An arginine on a loop of the target is the most distinctive residue of this site, with both chains of an antibody Fv gathered around it. The target is an SseB protein N-terminal domain-containing protein from Gemmataceae, possibly a single domain of it. Every structure and outcome here is a computed prediction, untested by experiment.

Target sequence: MSDEIQPFVVYRIDGAQMECALWQFKDGQKALAFFLSGDAATSFKESANLGPEWKIFCPAREALLQMLKGCHEAGIGYAVLDPDLERAKRIFNIQDILSAVAE

Starting Fv: VH: EVQLVQSGAEVKKPGESLKISCQAFGYPFTSYVIEWIRQMPGQGLEWIGLIRPKKSRTNYNENFKGQATLSADKSSSTAYLQWSSLKASDTAMYFCAREGIRDINGNALDYWGQGTMVTVSS VL: DVVMTQTPLSLPVTPGEPASISCTSGQSGLSDPLSGYLHWYLQKPGQSPKLLIYKASNRASGVPDRFSGSGSGTDFTLKISRVEAEDVGVYFCSQALVSPPTFGQGTKLEIK

Numbering runs sequentially along each chain. Antibody residues are marked heavy-chain or light-chain, and all others belong to the target. The arginine is R87, in the loop from D84 to A88. It forms salt bridges with heavy-chain E35 and E99, while light-chain CDR-L3 lies against it and hydrogen bonds to the backbone of A88. Heavy-chain CDR-H2 meets the acidic D84 and E86. Nearby, strand residues W23, F25, Y78 and I91 offer a hydrophobic patch to the light chain, with K26 at its edge. Each variant is built on and compared with the template, the best design so far, which is initially this Fv.

The light-chain Y37K mutation is predicted to compromise affinity severely. In the template, this CDR-L1 tyrosine rests against target F25 and K26 and hydrogen bonds to the K26 backbone. With lysine, the complex cannot be modelled reliably. Losing the ring and putting a positive charge beside K26 are both plausible causes.

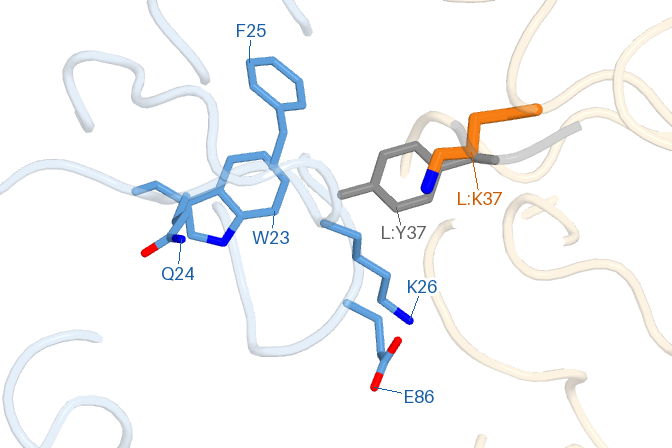
Light-chain Y37K near target F25 and K26, with the old side chain in gray, the new one in orange and target residues in blue. Dashes in these pictures mark polar contacts in a single prediction; the text follows the consensus of the predictions, so the two can differ.

The light-chain P33Y variant loses much of its predicted affinity. The proline, also in CDR-L1, sits against the rings of target F25 and Y78, and the tyrosine variant finds no dependable binding position. Proline is compact and restrains its own backbone, so a large aromatic replacement may both crowd the patch and loosen the loop.

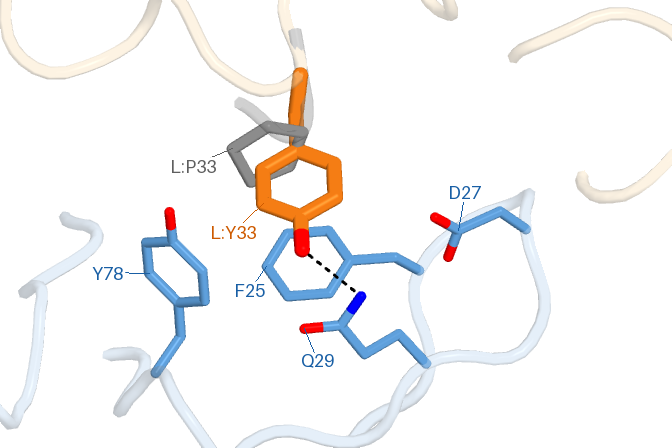
Light-chain P33Y with target F25, D27, Q29 and Y78.

According to the prediction, light-chain V98I makes the Fv better at holding the target. The CDR-L3 valine only grazes R87, A88, K89 and I91, whereas isoleucine settles against R90 and I91. It keeps the branched shape of valine and adds one carbon, apparently enough to close a small gap over the strand. This variant becomes the template.

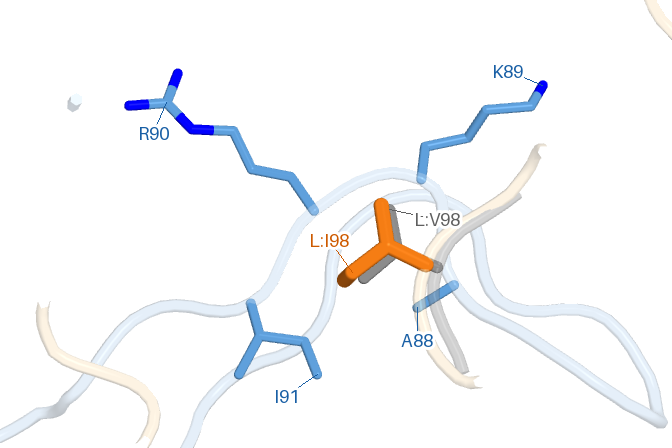
Light-chain V98I beside target A88, K89, R90 and I91.

With heavy-chain E99S, predicted binding deteriorates relative to the template. This CDR-H3 glutamate, salt-bridged to target R87 in the starting model, makes only glancing contact with K26, E86 and R87 in the current one. Serine has no consistent contact at all. Charges act over a distance, so the acid probably helps accommodate R87 even when it is not tightly paired.

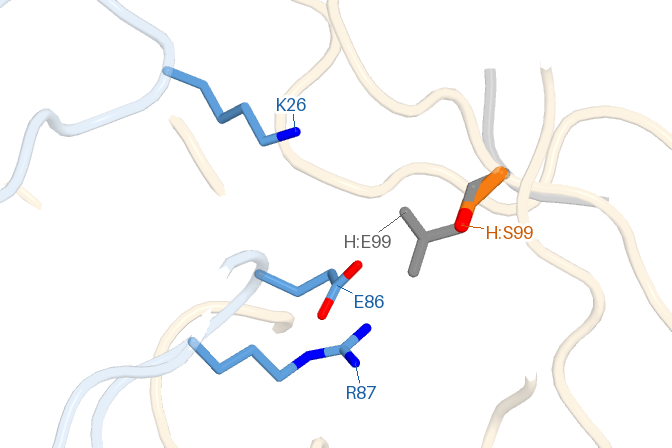
Heavy-chain E99S with target K26, E86 and R87.

Light-chain G29D underperforms the template in predicted binding. The CDR-L1 glycine just brushes target Y78 and N93. Aspartate instead brushes R90 and I91, without forming a salt bridge, and light-chain Y37 loses its packing on F25. That change further along the loop suggests that adding a side chain here shifts how CDR-L1 sits.

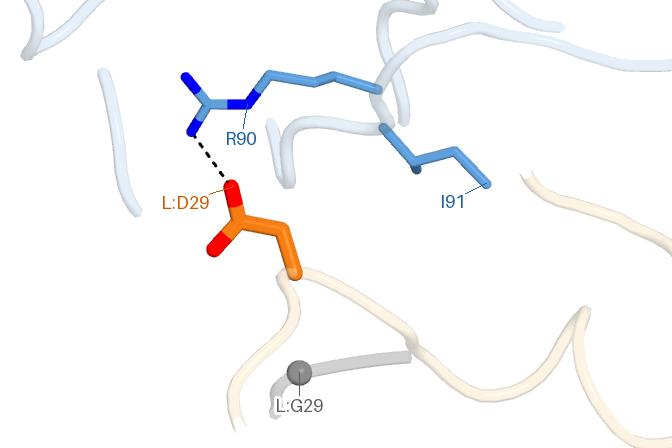
Light-chain G29D near target R90 and I91, with the old binder laid onto the new pose.

The light-chain P33L variant, set against the template, is modelled as a far weaker binder. Leucine keeps the proline's contacts with target F25 and Y78 and even reaches I91, but CDR-L3 pays for it. Light-chain L97 loses both its packing on W23 and its backbone hydrogen bond to A88, and light-chain I98 comes off R90. As with tyrosine, the extra bulk or lost rigidity seems to disturb the fit, however suitable the hydrophobic chemistry looks.

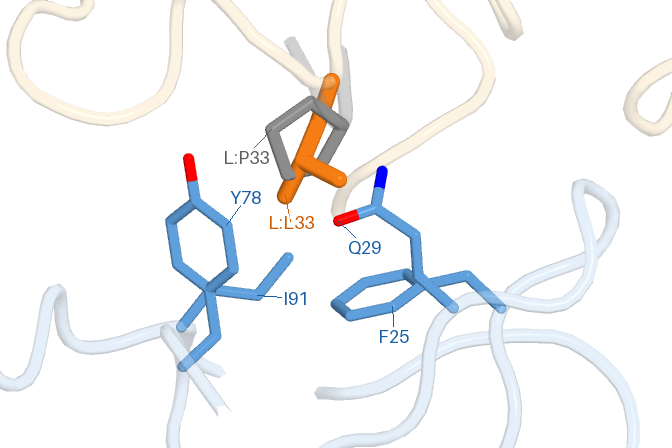
Light-chain P33L with target F25, Q29, Y78 and I91.

Together, heavy-chain R52T + light-chain Y37R sharply compromise predicted affinity. The template's CDR-H2 arginine lies against target L85 and pairs with E86, a salt bridge that threonine cannot make. The other mutation again trades the tyrosine beside K26 for a positive charge. No trustworthy complex emerges, and either change could be responsible.

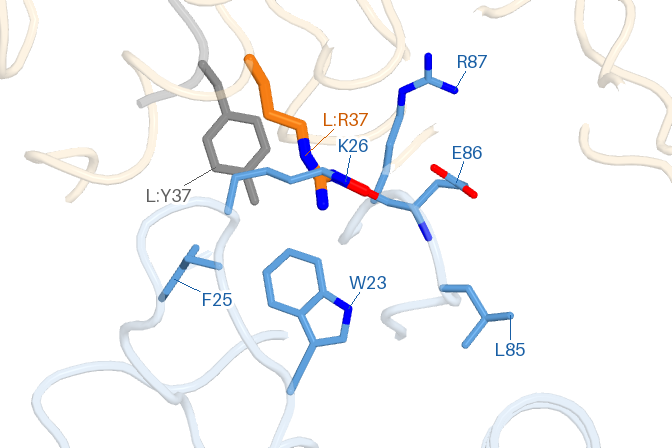
Light-chain Y37R among target W23, F25, K26, L85, E86 and R87.

The light-chain Y37W + L97M variant loses predicted affinity by a wide margin. Light-chain L97 normally covers target W23, F25 and I91 while its backbone bonds to A88, and light-chain Y37 bonds to the K26 backbone. The variant's placement is too uncertain to read contacts from. Tryptophan is larger than tyrosine and lacks its hydroxyl, and methionine is more flexible than leucine, so even these chemically similar replacements may spoil a close fit. Their separate effects are unknown.

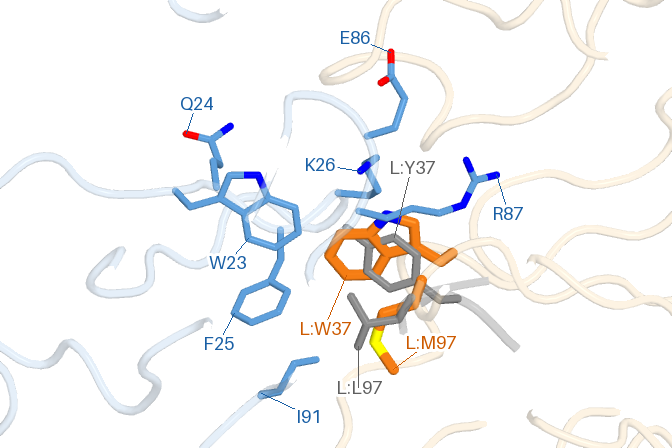
Light-chain Y37W + L97M with target W23, F25, K26, R87 and I91.

The prediction has light-chain A96K making the Fv much worse at holding the target. This CDR-L3 alanine hydrogen bonds to target R87 through its backbone, and with lysine there is no convincing docked structure. A long, positively charged side chain is probably both crowded and repelled so close to the arginine.

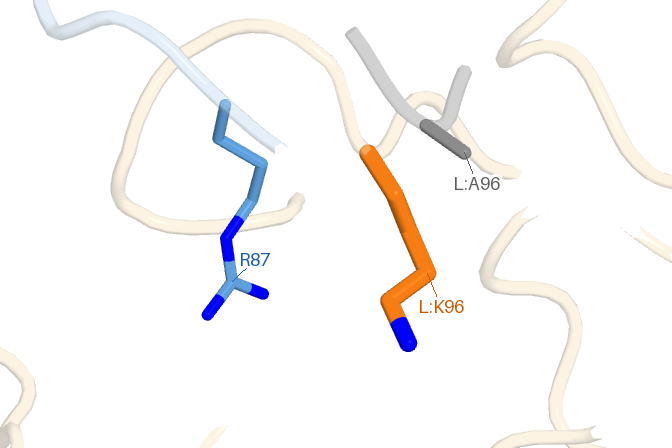
Light-chain A96K beside target R87.

For heavy-chain L50D, computed binding deteriorates greatly. The CDR-H2 leucine packs against target E86, while aspartate makes a salt bridge to R87 instead. The surroundings rearrange: heavy-chain R102 bonds to the L85 backbone and presses against the like-charged K26, heavy-chain N107 loses its hydrogen bond to K26, and light-chain L30 leaves I91. The new ion pair evidently does not make up for the loss of the leucine's fit and the shifts that come with it.

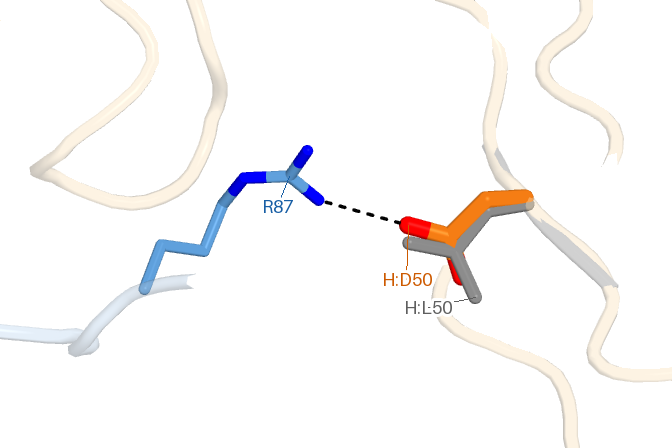
Heavy-chain L50D and target R87, with the old binder laid onto the new pose.

Light-chain A96S + S99T falls far short of the template in predicted binding. Both CDR-L3 positions keep their backbone hydrogen bonds, to target R87 and A88 respectively, but threonine lacks the packing that light-chain S99 makes against R87. That modest difference hardly explains so large a loss, and neither mutation can be singled out.

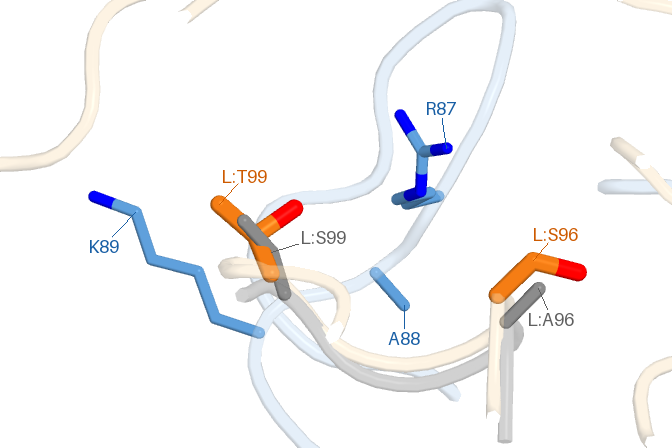
Light-chain A96S + S99T with target R87, A88 and K89.

Compared with the template, the light-chain Y37E + P101Q variant is predicted to be a much weaker binder. It gives up the tyrosine against target F25 and K26 along with the CDR-L3 proline against R87, and its binding position is unresolved. Glutamate might seem a natural partner for K26, but any attraction is insufficient in this combination. Positive, negative and larger aromatic replacements of the tyrosine have all fared badly, although only lysine was tried alone.

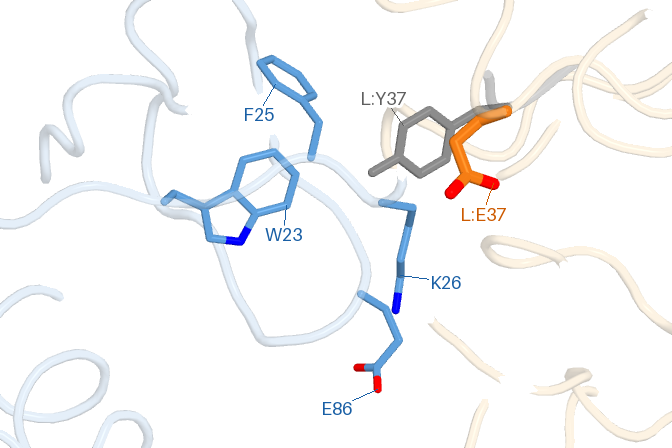
Light-chain Y37E with target W23, F25, K26 and E86.

The light-chain L30Y mutation leaves predicted affinity about where it was. Leucine and tyrosine both lie against target I91 from CDR-L1, and the variant also has heavy-chain N107 leaning on R87. This position seems to have room for either an aliphatic or an aromatic group. With no clear gain, the template keeps its leucine.

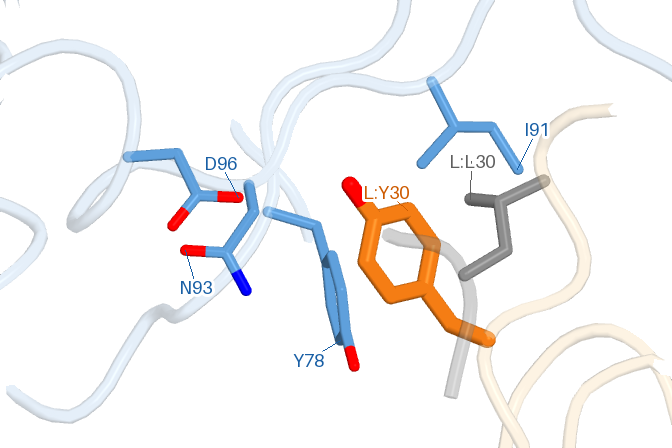
Light-chain L30Y with target Y78, I91, N93 and D96.

The light-chain G29L + P33V variant loses a great deal of predicted affinity. The glycine that skims target Y78 and N93 and the proline on F25 and Y78 are both gone, and the model cannot place the Fv with any certainty. Valine is close to proline in size but lacks its ring. Glycine and proline have unusual backbone preferences, so a change in the shape of CDR-L1 is a reasonable guess, through either mutation or both.

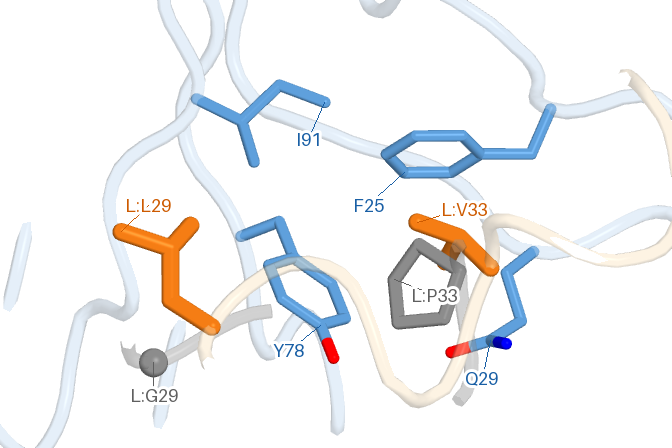
Light-chain G29L + P33V with target F25, Q29, Y78 and I91.

By the same computation, light-chain P33E + L97Y leaves the Fv far worse at holding the target. The original proline and leucine share target F25 and between them cover W23, Y78 and I91. The variant yields no reliable arrangement. A charge on this hydrophobic patch and a bulky ring in place of leucine could each be costly.

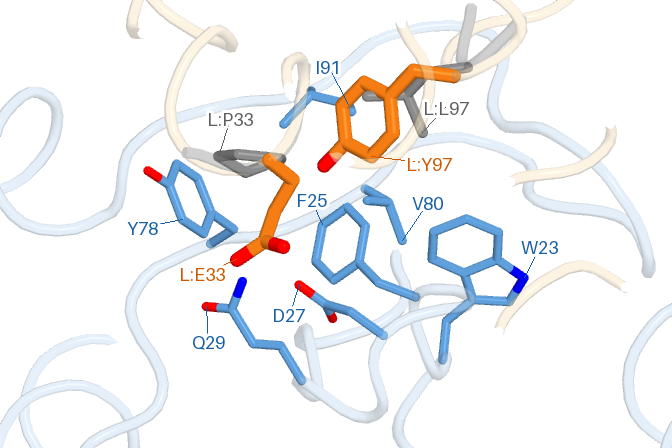
Light-chain P33E + L97Y near target W23, F25, Y78 and I91, with the variant laid onto the earlier design's pose.

With heavy-chain L50M, predicted binding drops steeply from the template. Methionine packs against target E86 just as leucine does, but heavy-chain R52 loses L85, and heavy-chain N107 loses its hydrogen bonds to K26 and the E86 backbone. Since both aspartate and methionine unsettle neighboring contacts, the branched shape of leucine probably matters as well as its hydrophobicity.

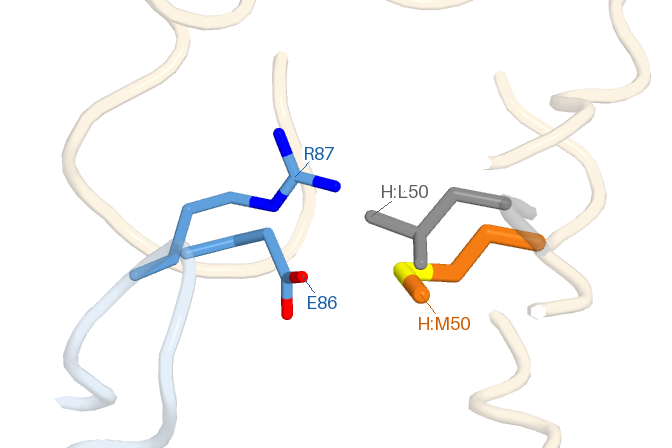
Heavy-chain L50M with target E86 and R87.

Heavy-chain N107M + light-chain S99Y outperforms the template in predicted binding. In CDR-H3, methionine gives up the asparagine's hydrogen bonds to target K26 and the E86 backbone and lies against E86 and R87 instead. In CDR-L3, tyrosine retains the serine's backbone bond to A88 and its contact with R87, extends the packing to D84 and A88, and hydrogen bonds to D84.

Around them, heavy-chain V33 gains contact with E86, heavy-chain R57 pairs with D84, and light-chain P33 reaches I91, while heavy-chain R52 leaves L85 and light-chain L97 leaves I91. Charged side chains have nonpolar stems, and covering those of the target loop may explain the gain. The mutations were not tried separately, so the credit is shared and both are carried forward.

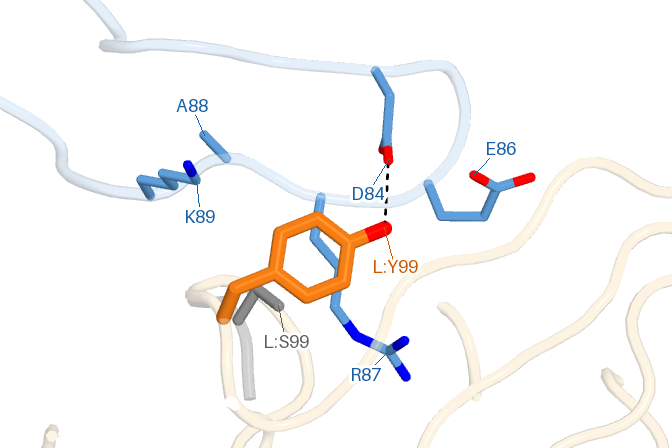
Light-chain S99Y with target D84, E86, R87, A88 and K89.

The best design overall therefore carries heavy-chain N107M and light-chain V98I + S99Y. Its interface is modelled with confidence, and it is predicted to bind far better than the starting Fv.

Final Fv: VH: EVQLVQSGAEVKKPGESLKISCQAFGYPFTSYVIEWIRQMPGQGLEWIGLIRPKKSRTNYNENFKGQATLSADKSSSTAYLQWSSLKASDTAMYFCAREGIRDINGMALDYWGQGTMVTVSS VL: DVVMTQTPLSLPVTPGEPASISCTSGQSGLSDPLSGYLHWYLQKPGQSPKLLIYKASNRASGVPDRFSGSGSGTDFTLKISRVEAEDVGVYFCSQALIYPPTFGQGTKLEIK

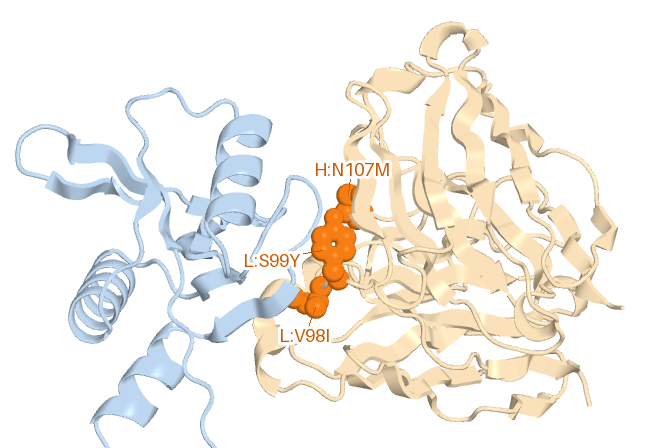
The whole final complex, with the target in pale blue, the Fv in pale orange and side chains that differ from the start as orange spheres.

For this target, the predictions favor a binder that surrounds the loop from D84 to A88 with both complementary charge and close packing. R87 wants acidic partners at heavy-chain E35 and E99, with light-chain A96 and P101 close by. D84 and E86 are met by heavy-chain R52, R57 and N59, with leucine preferred at heavy-chain 50. Methionine at heavy-chain 107 and tyrosine at light-chain 99, taken together, cover the loop well, while the CDR-L3 backbone bonds to R87 and A88.

On the hydrophobic patch, the models favor light-chain P33 against F25 and Y78, light-chain L97 against W23 and F25, and light-chain I98 against R90 and I91, with light-chain Y37 holding K26 at the edge. Light-chain 30 accepts leucine or tyrosine. They argue against lysine beside K26 or R87, against replacing the glycine at light-chain 29 or the proline at light-chain 33, and against any new salt bridge or hydrophobic contact that displaces the contacts around it.